Client: Which surface of the target does this minibinder cover? The target is a DUF3284 domain-containing protein from Jeotgalibacillus.

Target sequence: MGALNQTMVIERPIETVFNETIQMEKSPEIMDQVISVKKLTEGPIGEGTRYEEVRDLGGRKVQSELVVTEFEENQSYAVTSEQNGVKIKFRYTFREEGQNSTFVTFDGTITTEGFARSLFKGMIVRMISKEELFHLQKLKKYIESRTEDTHDENND

Starting binder: PSEEALEFYRDNFKGSKKALKILKEEVKKEPSEELLEGFKFAVNFIENLFKGMPEPSEEEKEEWREVFRLKAEIIYEMGKVKEELLKQ

Consultant: Mainly a hydrophobic helical stretch, including the target's Phe115, Leu119, Phe120, Met123 and Met127, which meets the binder's first two helices. Structures and binding outcomes here are computed, not measured, and may be mistaken.

Client: Each mutant alters the binder and is compared with the reference, the best design so far. What about leucine 35 to phenylalanine with alanine 42 to glycine?

Consultant: Both sit in helix 2, where Leu35 has no lasting target contact and Ala42 rests on the target's Phe120. The mutant is a better predicted binder and becomes the reference, carrying both substitutions forward. Phe35 reaches the target's Ala116, while Gly42 only grazes Phe120, which now meets the binder's Leu23. Added hydrophobic contact may help, but neither substitution can take sole credit.

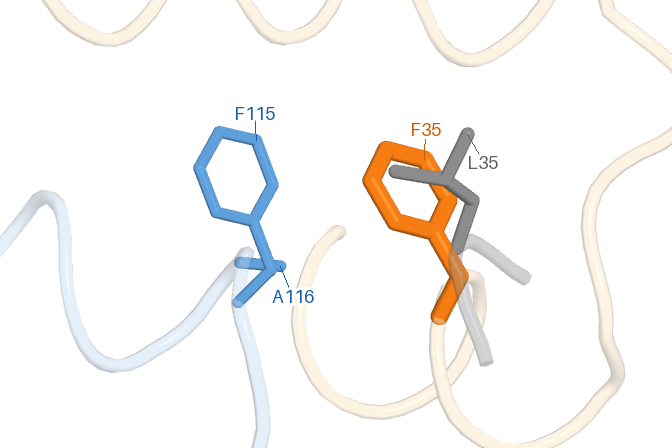
Leucine 35 to phenylalanine near the target's Phe115 and Ala116, with the old side chain gray, the new one orange and target residues blue. Dashes in these pictures mark polar contacts in a single prediction; only those that persist from model to model count as bonds in the text.

Client: Aspartate 11 to glutamate, with asparagine 48 to phenylalanine?

Consultant: Asp11 in helix 1 touches the target's Arg126, and Asn48 in helix 2 its Arg60. The pair is predicted to be very damaging. Glu11 keeps Arg126, but Phe48 leaves Arg60 for the target's Leu57 and Met127. Losing a polar partner for the arginine may be the cost.

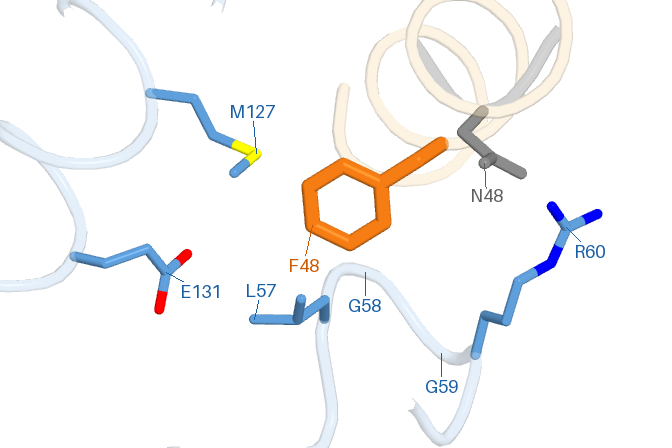
Asparagine 48 to phenylalanine, with the target's Leu57, Arg60, Met127 and Glu131.

Client: Leucine 23 to glutamate and leucine 49 to tyrosine?

Consultant: Leu23 in helix 1 lies against the target's Ala116, Leu119 and Phe120, and Leu49 in helix 2 against its Met127. This is a far poorer predicted binder, with no reliable placement on the target. Burying a charge in that oily patch is probably costly, though the tyrosine may contribute.

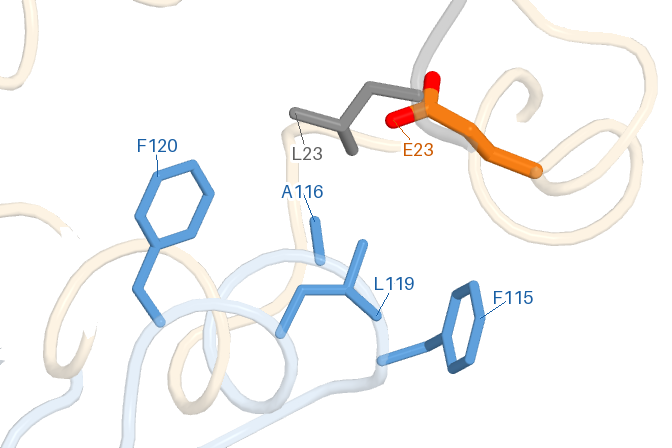
Leucine 23 to glutamate, overlaid on the reference pose near the target's Ala116, Leu119 and Phe120.

Client: How about lysine 18 to glutamate and phenylalanine 45 to alanine?

Consultant: Lys18 in helix 1 makes no persistent target contact, whereas Phe45 in helix 2 touches the target's Phe120, Met123, Ile124 and Met127. The change is predicted to be severely damaging, and the binding mode becomes uncertain. Removing the ring likely hollows out the middle of the interface.

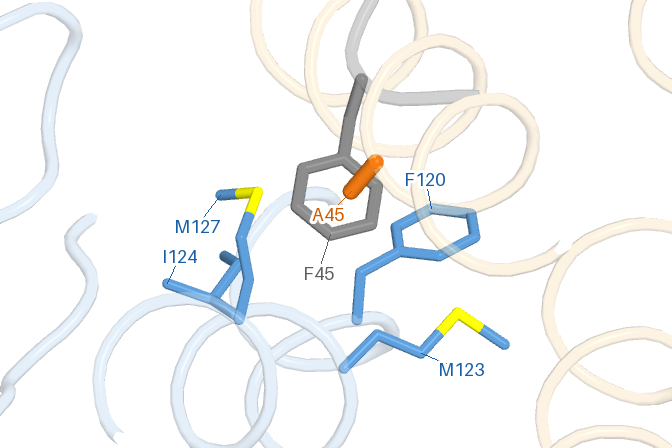
Phenylalanine 45 to alanine, with the target's Phe120, Met123, Ile124 and Met127.

Client: Isoleucine 22 to leucine, plus glutamate 34 to phenylalanine?

Consultant: Ile22 in helix 1 meets the target's Phe115 and Leu119; Glu34 in helix 2 skims its Arg117. A much poorer predicted binder results, without a dependable pose. Altered branching or a lost charge beside the arginine could matter, but the contacts don't settle it.

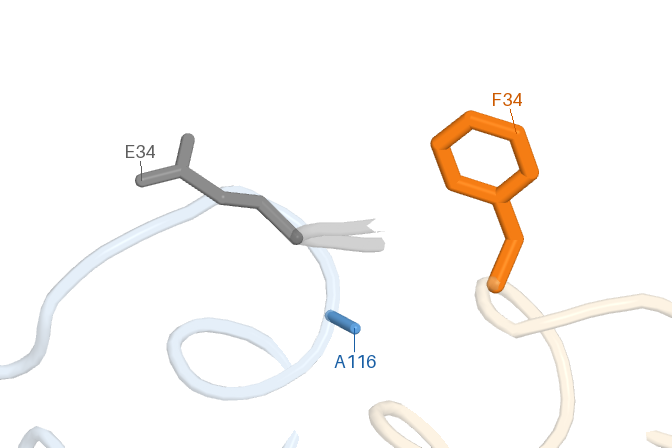
Glutamate 34 to phenylalanine, overlaid on the reference pose near the target's Ala116.

Client: Alanine 19 to tryptophan and asparagine 48 to glutamine?

Consultant: Ala19 in helix 1 sits against the target's Phe120, and Asn48 against its Arg60. Together they are predicted to be strongly damaging. Trp19 does hydrogen-bond to the backbone of the target's Ala116 and touch Leu119 and Phe120, and Gln48 keeps Arg60. However, the binder's Phe8 and Asp11 lose the target's Arg126, so the bulky ring may displace helix 1.

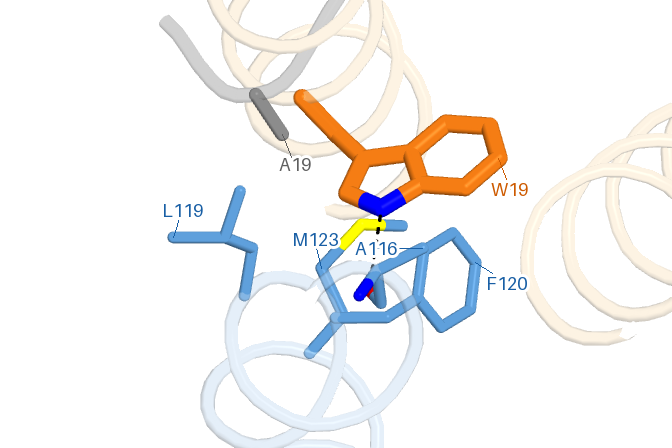
Alanine 19 to tryptophan, with the target's Ala116, Leu119, Phe120 and Met123.

Client: Phenylalanine 41 to methionine, with phenylalanine 45 to arginine?

Consultant: Phe41 in helix 2 contacts the target's Asn84, Val86, Arg117 and Ile124, and Phe45 covers the central hydrophobic patch. This mutant is a far poorer predicted binder and finds no convincing position. Two rings go and a charge enters, which probably undoes the central packing.

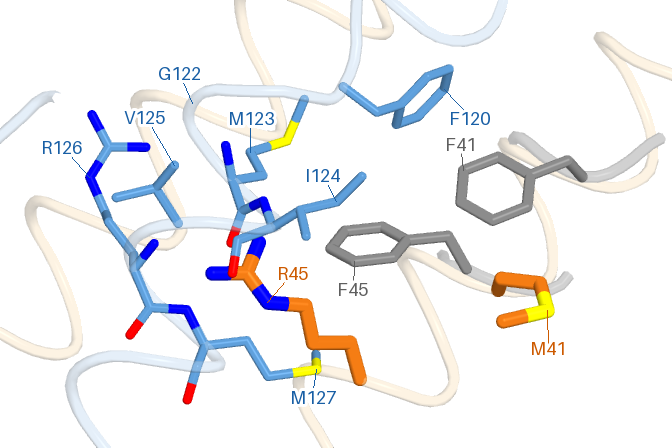
Phenylalanine 41 to methionine and phenylalanine 45 to arginine, overlaid on the reference pose near the target's Phe120, Met123, Ile124 and Met127.

Client: Leucine 23 to phenylalanine and glutamate 26 to aspartate?

Consultant: Leu23 rests on the target's Ala116, Leu119 and Phe120, while Glu26, a turn along, brushes its Phe115. The combination is predicted to be highly damaging, leaving the pose unresolved. The ring may crowd its site, and aspartate generally supports helices less well than glutamate.

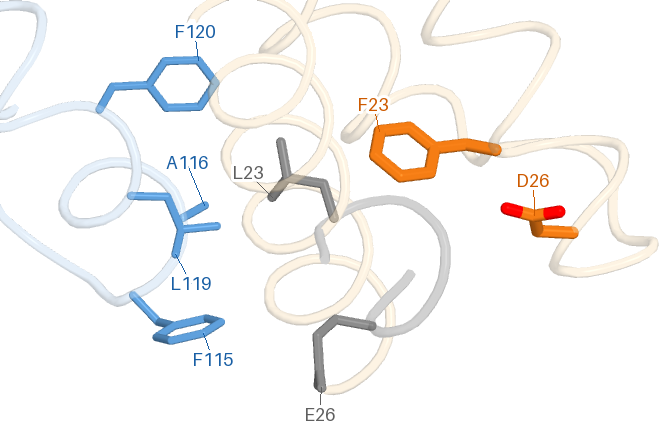
Leucine 23 to phenylalanine and glutamate 26 to aspartate, overlaid on the reference pose near the target's Phe115, Ala116, Leu119 and Phe120.

Client: Isoleucine 22 to threonine and leucine 49 to lysine?

Consultant: Ile22 covers the target's Phe115 and Leu119, and Leu49 its Met127. The mutant is a much poorer predicted binder, with no trustworthy docking. Both substitutions bring polar groups to nonpolar partners, plausibly loosening both ends of the interface.

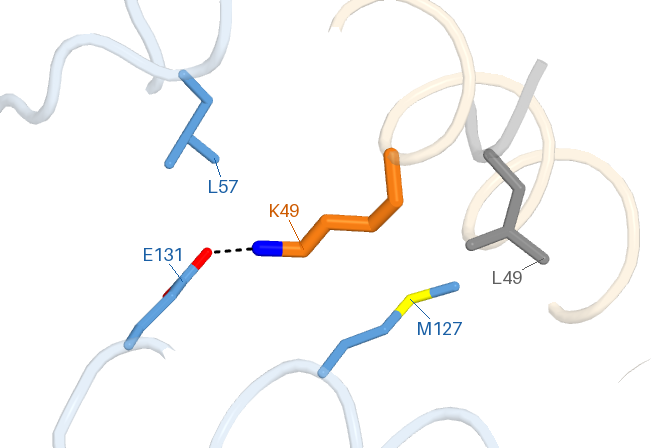
Leucine 49 to lysine, with the target's Leu57, Met127 and Glu131.

Client: Phenylalanine 8 to tryptophan, with leucine 23 to phenylalanine?

Consultant: Phe8 in helix 1 touches the target's Arg126, Met127 and Lys130; Leu23 touches its Ala116, Leu119 and Phe120. This pairing is predicted to be damaging. Both new rings keep the same partners, so the contacts don't explain the loss. Phe23 can evidently be accommodated, suggesting that Asp26 contributes to the larger setback earlier.

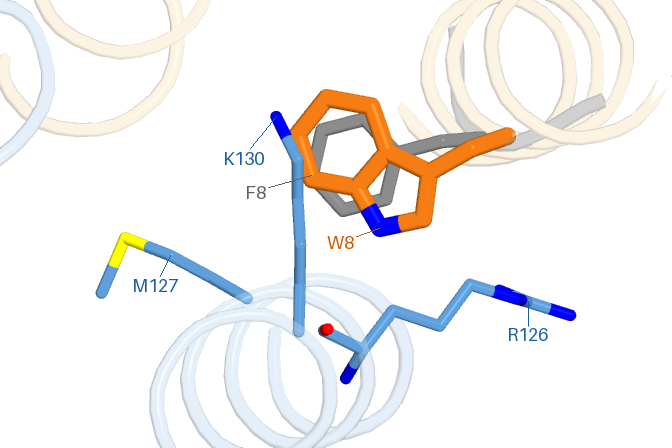
Phenylalanine 8 to tryptophan, with the target's Arg126, Met127 and Lys130.

Client: Phenylalanine 45 to asparagine and leucine 49 to tyrosine?

Consultant: Phe45 spans the target's Phe120, Met123, Ile124 and Met127, sharing the last with Leu49. Here we get a far poorer predicted binder whose placement is unclear. Like alanine and arginine, asparagine probably cannot replace the ring's nonpolar surface, though each comes with a second substitution.

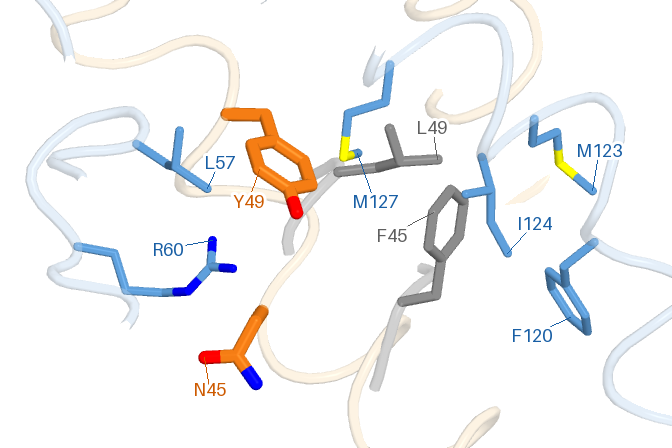
Phenylalanine 45 to asparagine and leucine 49 to tyrosine, overlaid on the reference pose near the target's Phe120, Met123, Ile124 and Met127.

Client: Serine 16 to leucine and glycine 38 to glutamate?

Consultant: Ser16 in helix 1 just reaches the target's Met123, and Gly38 in helix 2 grazes its Ala116 and Arg117. These are predicted to be very damaging, and no clear pose emerges. Either small residue may be what lets its helix approach closely.

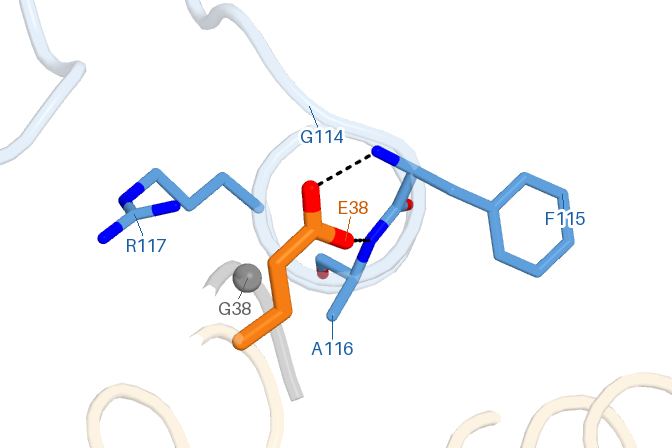
Glycine 38 to glutamate, with the target's Gly114, Phe115, Ala116 and Arg117.

Client: Glycine 38 to alanine, with asparagine 48 to aspartate?

Consultant: Gly38 lies near the target's Ala116 and Arg117, and Asn48 on its Arg60. The mutant is a much poorer predicted binder, again without reliable docking. Aspartate should suit an arginine, so even a methyl at 38 may be too much, although every replacement of Asn48 also accompanies a loss.

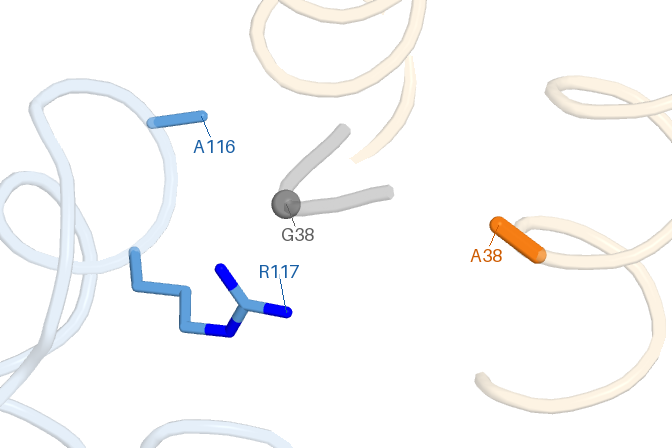
Glycine 38 to alanine, overlaid on the reference pose near the target's Ala116 and Arg117.

Client: Leucine 23 to arginine and glutamate 37 to glutamine?

Consultant: Leu23 sits on the target's Ala116, Leu119 and Phe120; Glu37 in helix 2 has marginal contact with its Arg117. The pair is predicted to be severely damaging, with the pose in doubt. Charge of either sign seems ill suited to position 23.

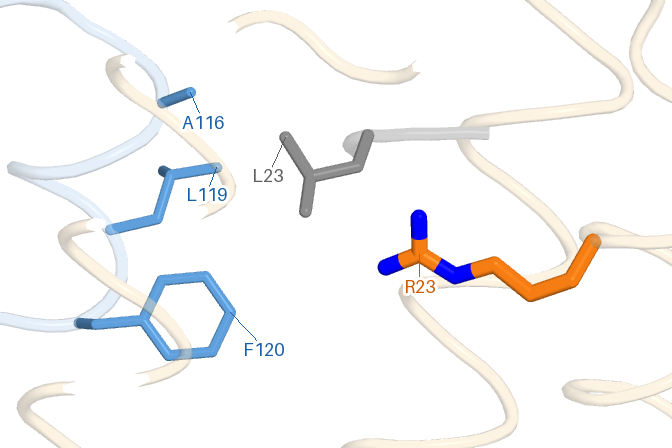
Leucine 23 to arginine, overlaid on the reference pose near the target's Ala116, Leu119 and Phe120.

Client: Glycine 38 to valine and isoleucine 46 to phenylalanine?

Consultant: Gly38 skirts the target's Ala116 and Arg117, and Ile46 in helix 2 leans on its Phe120. This too is a far poorer predicted binder, lacking a settled position. Both substitutions add bulk, and crowding at 38 would fit all three replacements there.

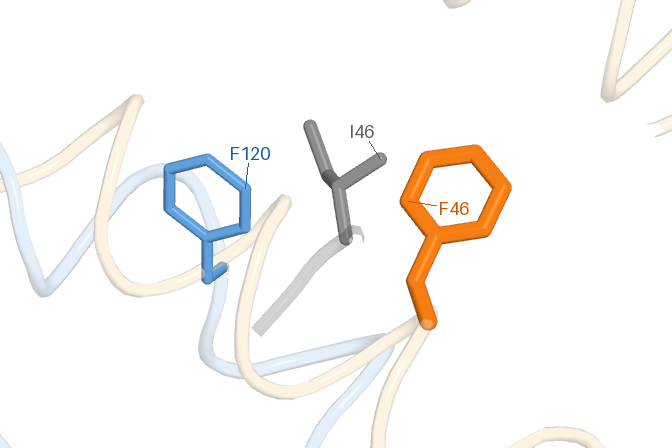
Isoleucine 46 to phenylalanine, overlaid on the reference pose near the target's Phe120.

Client: Asparagine 12 to methionine, with asparagine 44 to lysine?

Consultant: Asn12 in helix 1 touches the target's Met123, while Asn44 in helix 2 has no consistent target contact. The mutant is predicted to be advantageous and becomes the reference, keeping both substitutions. Met12 reaches the target's Met123 and Met127, and Lys44 remains unengaged. The binder's Glu34 gains the target's Gly114, while Phe35 loses Ala116. A flexible, nonpolar side chain plausibly suits the two methionines, though its effect isn't isolated.

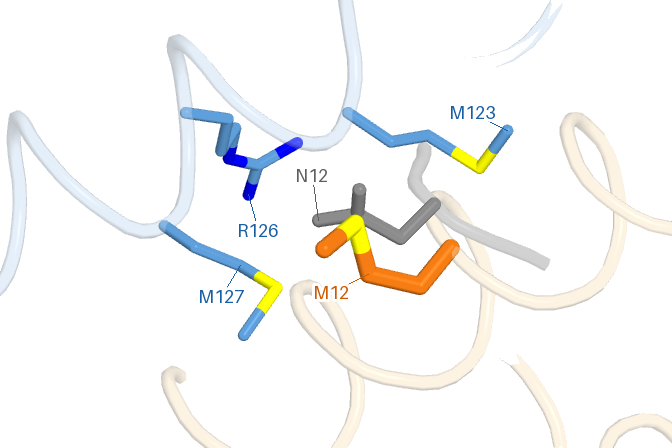
Asparagine 12 to methionine, with the target's Met123, Arg126 and Met127.

Client: Glycine 42 to alanine and tyrosine 76 to lysine?

Consultant: Gly42 lightly touches the target's Phe120, and Tyr76 in helix 3 has no stable target contact. The pair is predicted to be tolerated, with essentially no change, so the reference stays. Ala42 rests on Phe120 again, and the binder's Lys51 gains the target's Arg60 as Glu34 loses Gly114. Either small residue seems to fit at 42.

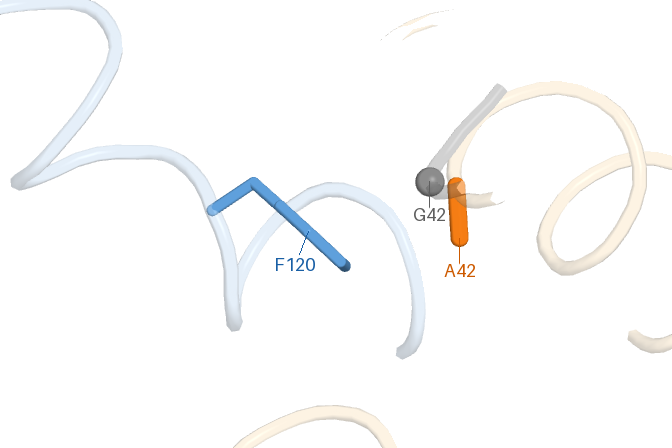
Glycine 42 to alanine, with the target's Phe120.

Client: Which design is best overall?

Consultant: The one with Met12, Phe35, Gly42 and Lys44. It is a better predicted binder than the start, and its interface is modelled with confidence.

Final binder: PSEEALEFYRDMFKGSKKALKILKEEVKKEPSEEFLEGFKFGVKFIENLFKGMPEPSEEEKEEWREVFRLKAEIIYEMGKVKEELLKQ

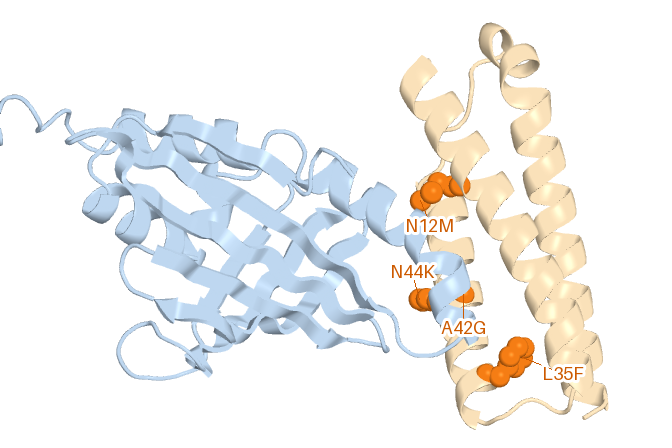
The whole final complex, with the target pale blue, the binder pale orange and side chains that differ from the start as orange spheres.

Client: So what does this target want from a binder?

Consultant: The predictions favor hydrophobic coverage of its helical stretch. The binder's aromatic Phe41 and Phe45, with Ile46, form the center around the target's Phe120 and Ile124. Aliphatic Ile22 and Leu23, with little Ala19, cover the target's Phe115 to Phe120, while Phe8 and Met12 meet its Met127. At the rim, polar partners are favored: the binder's Asp11 forms a salt bridge with the target's Arg126, Asn48 hydrogen-bonds to its Arg60, and Glu34 to its Gly114 backbone.

They also favor glycine at binder position 38, a small residue at 42 and leucine at 49. They disfavor charge at 23, losing the ring at 45, and extra bulk at 19 or 38. Since substitutions come in pairs, each single-position preference remains an inference.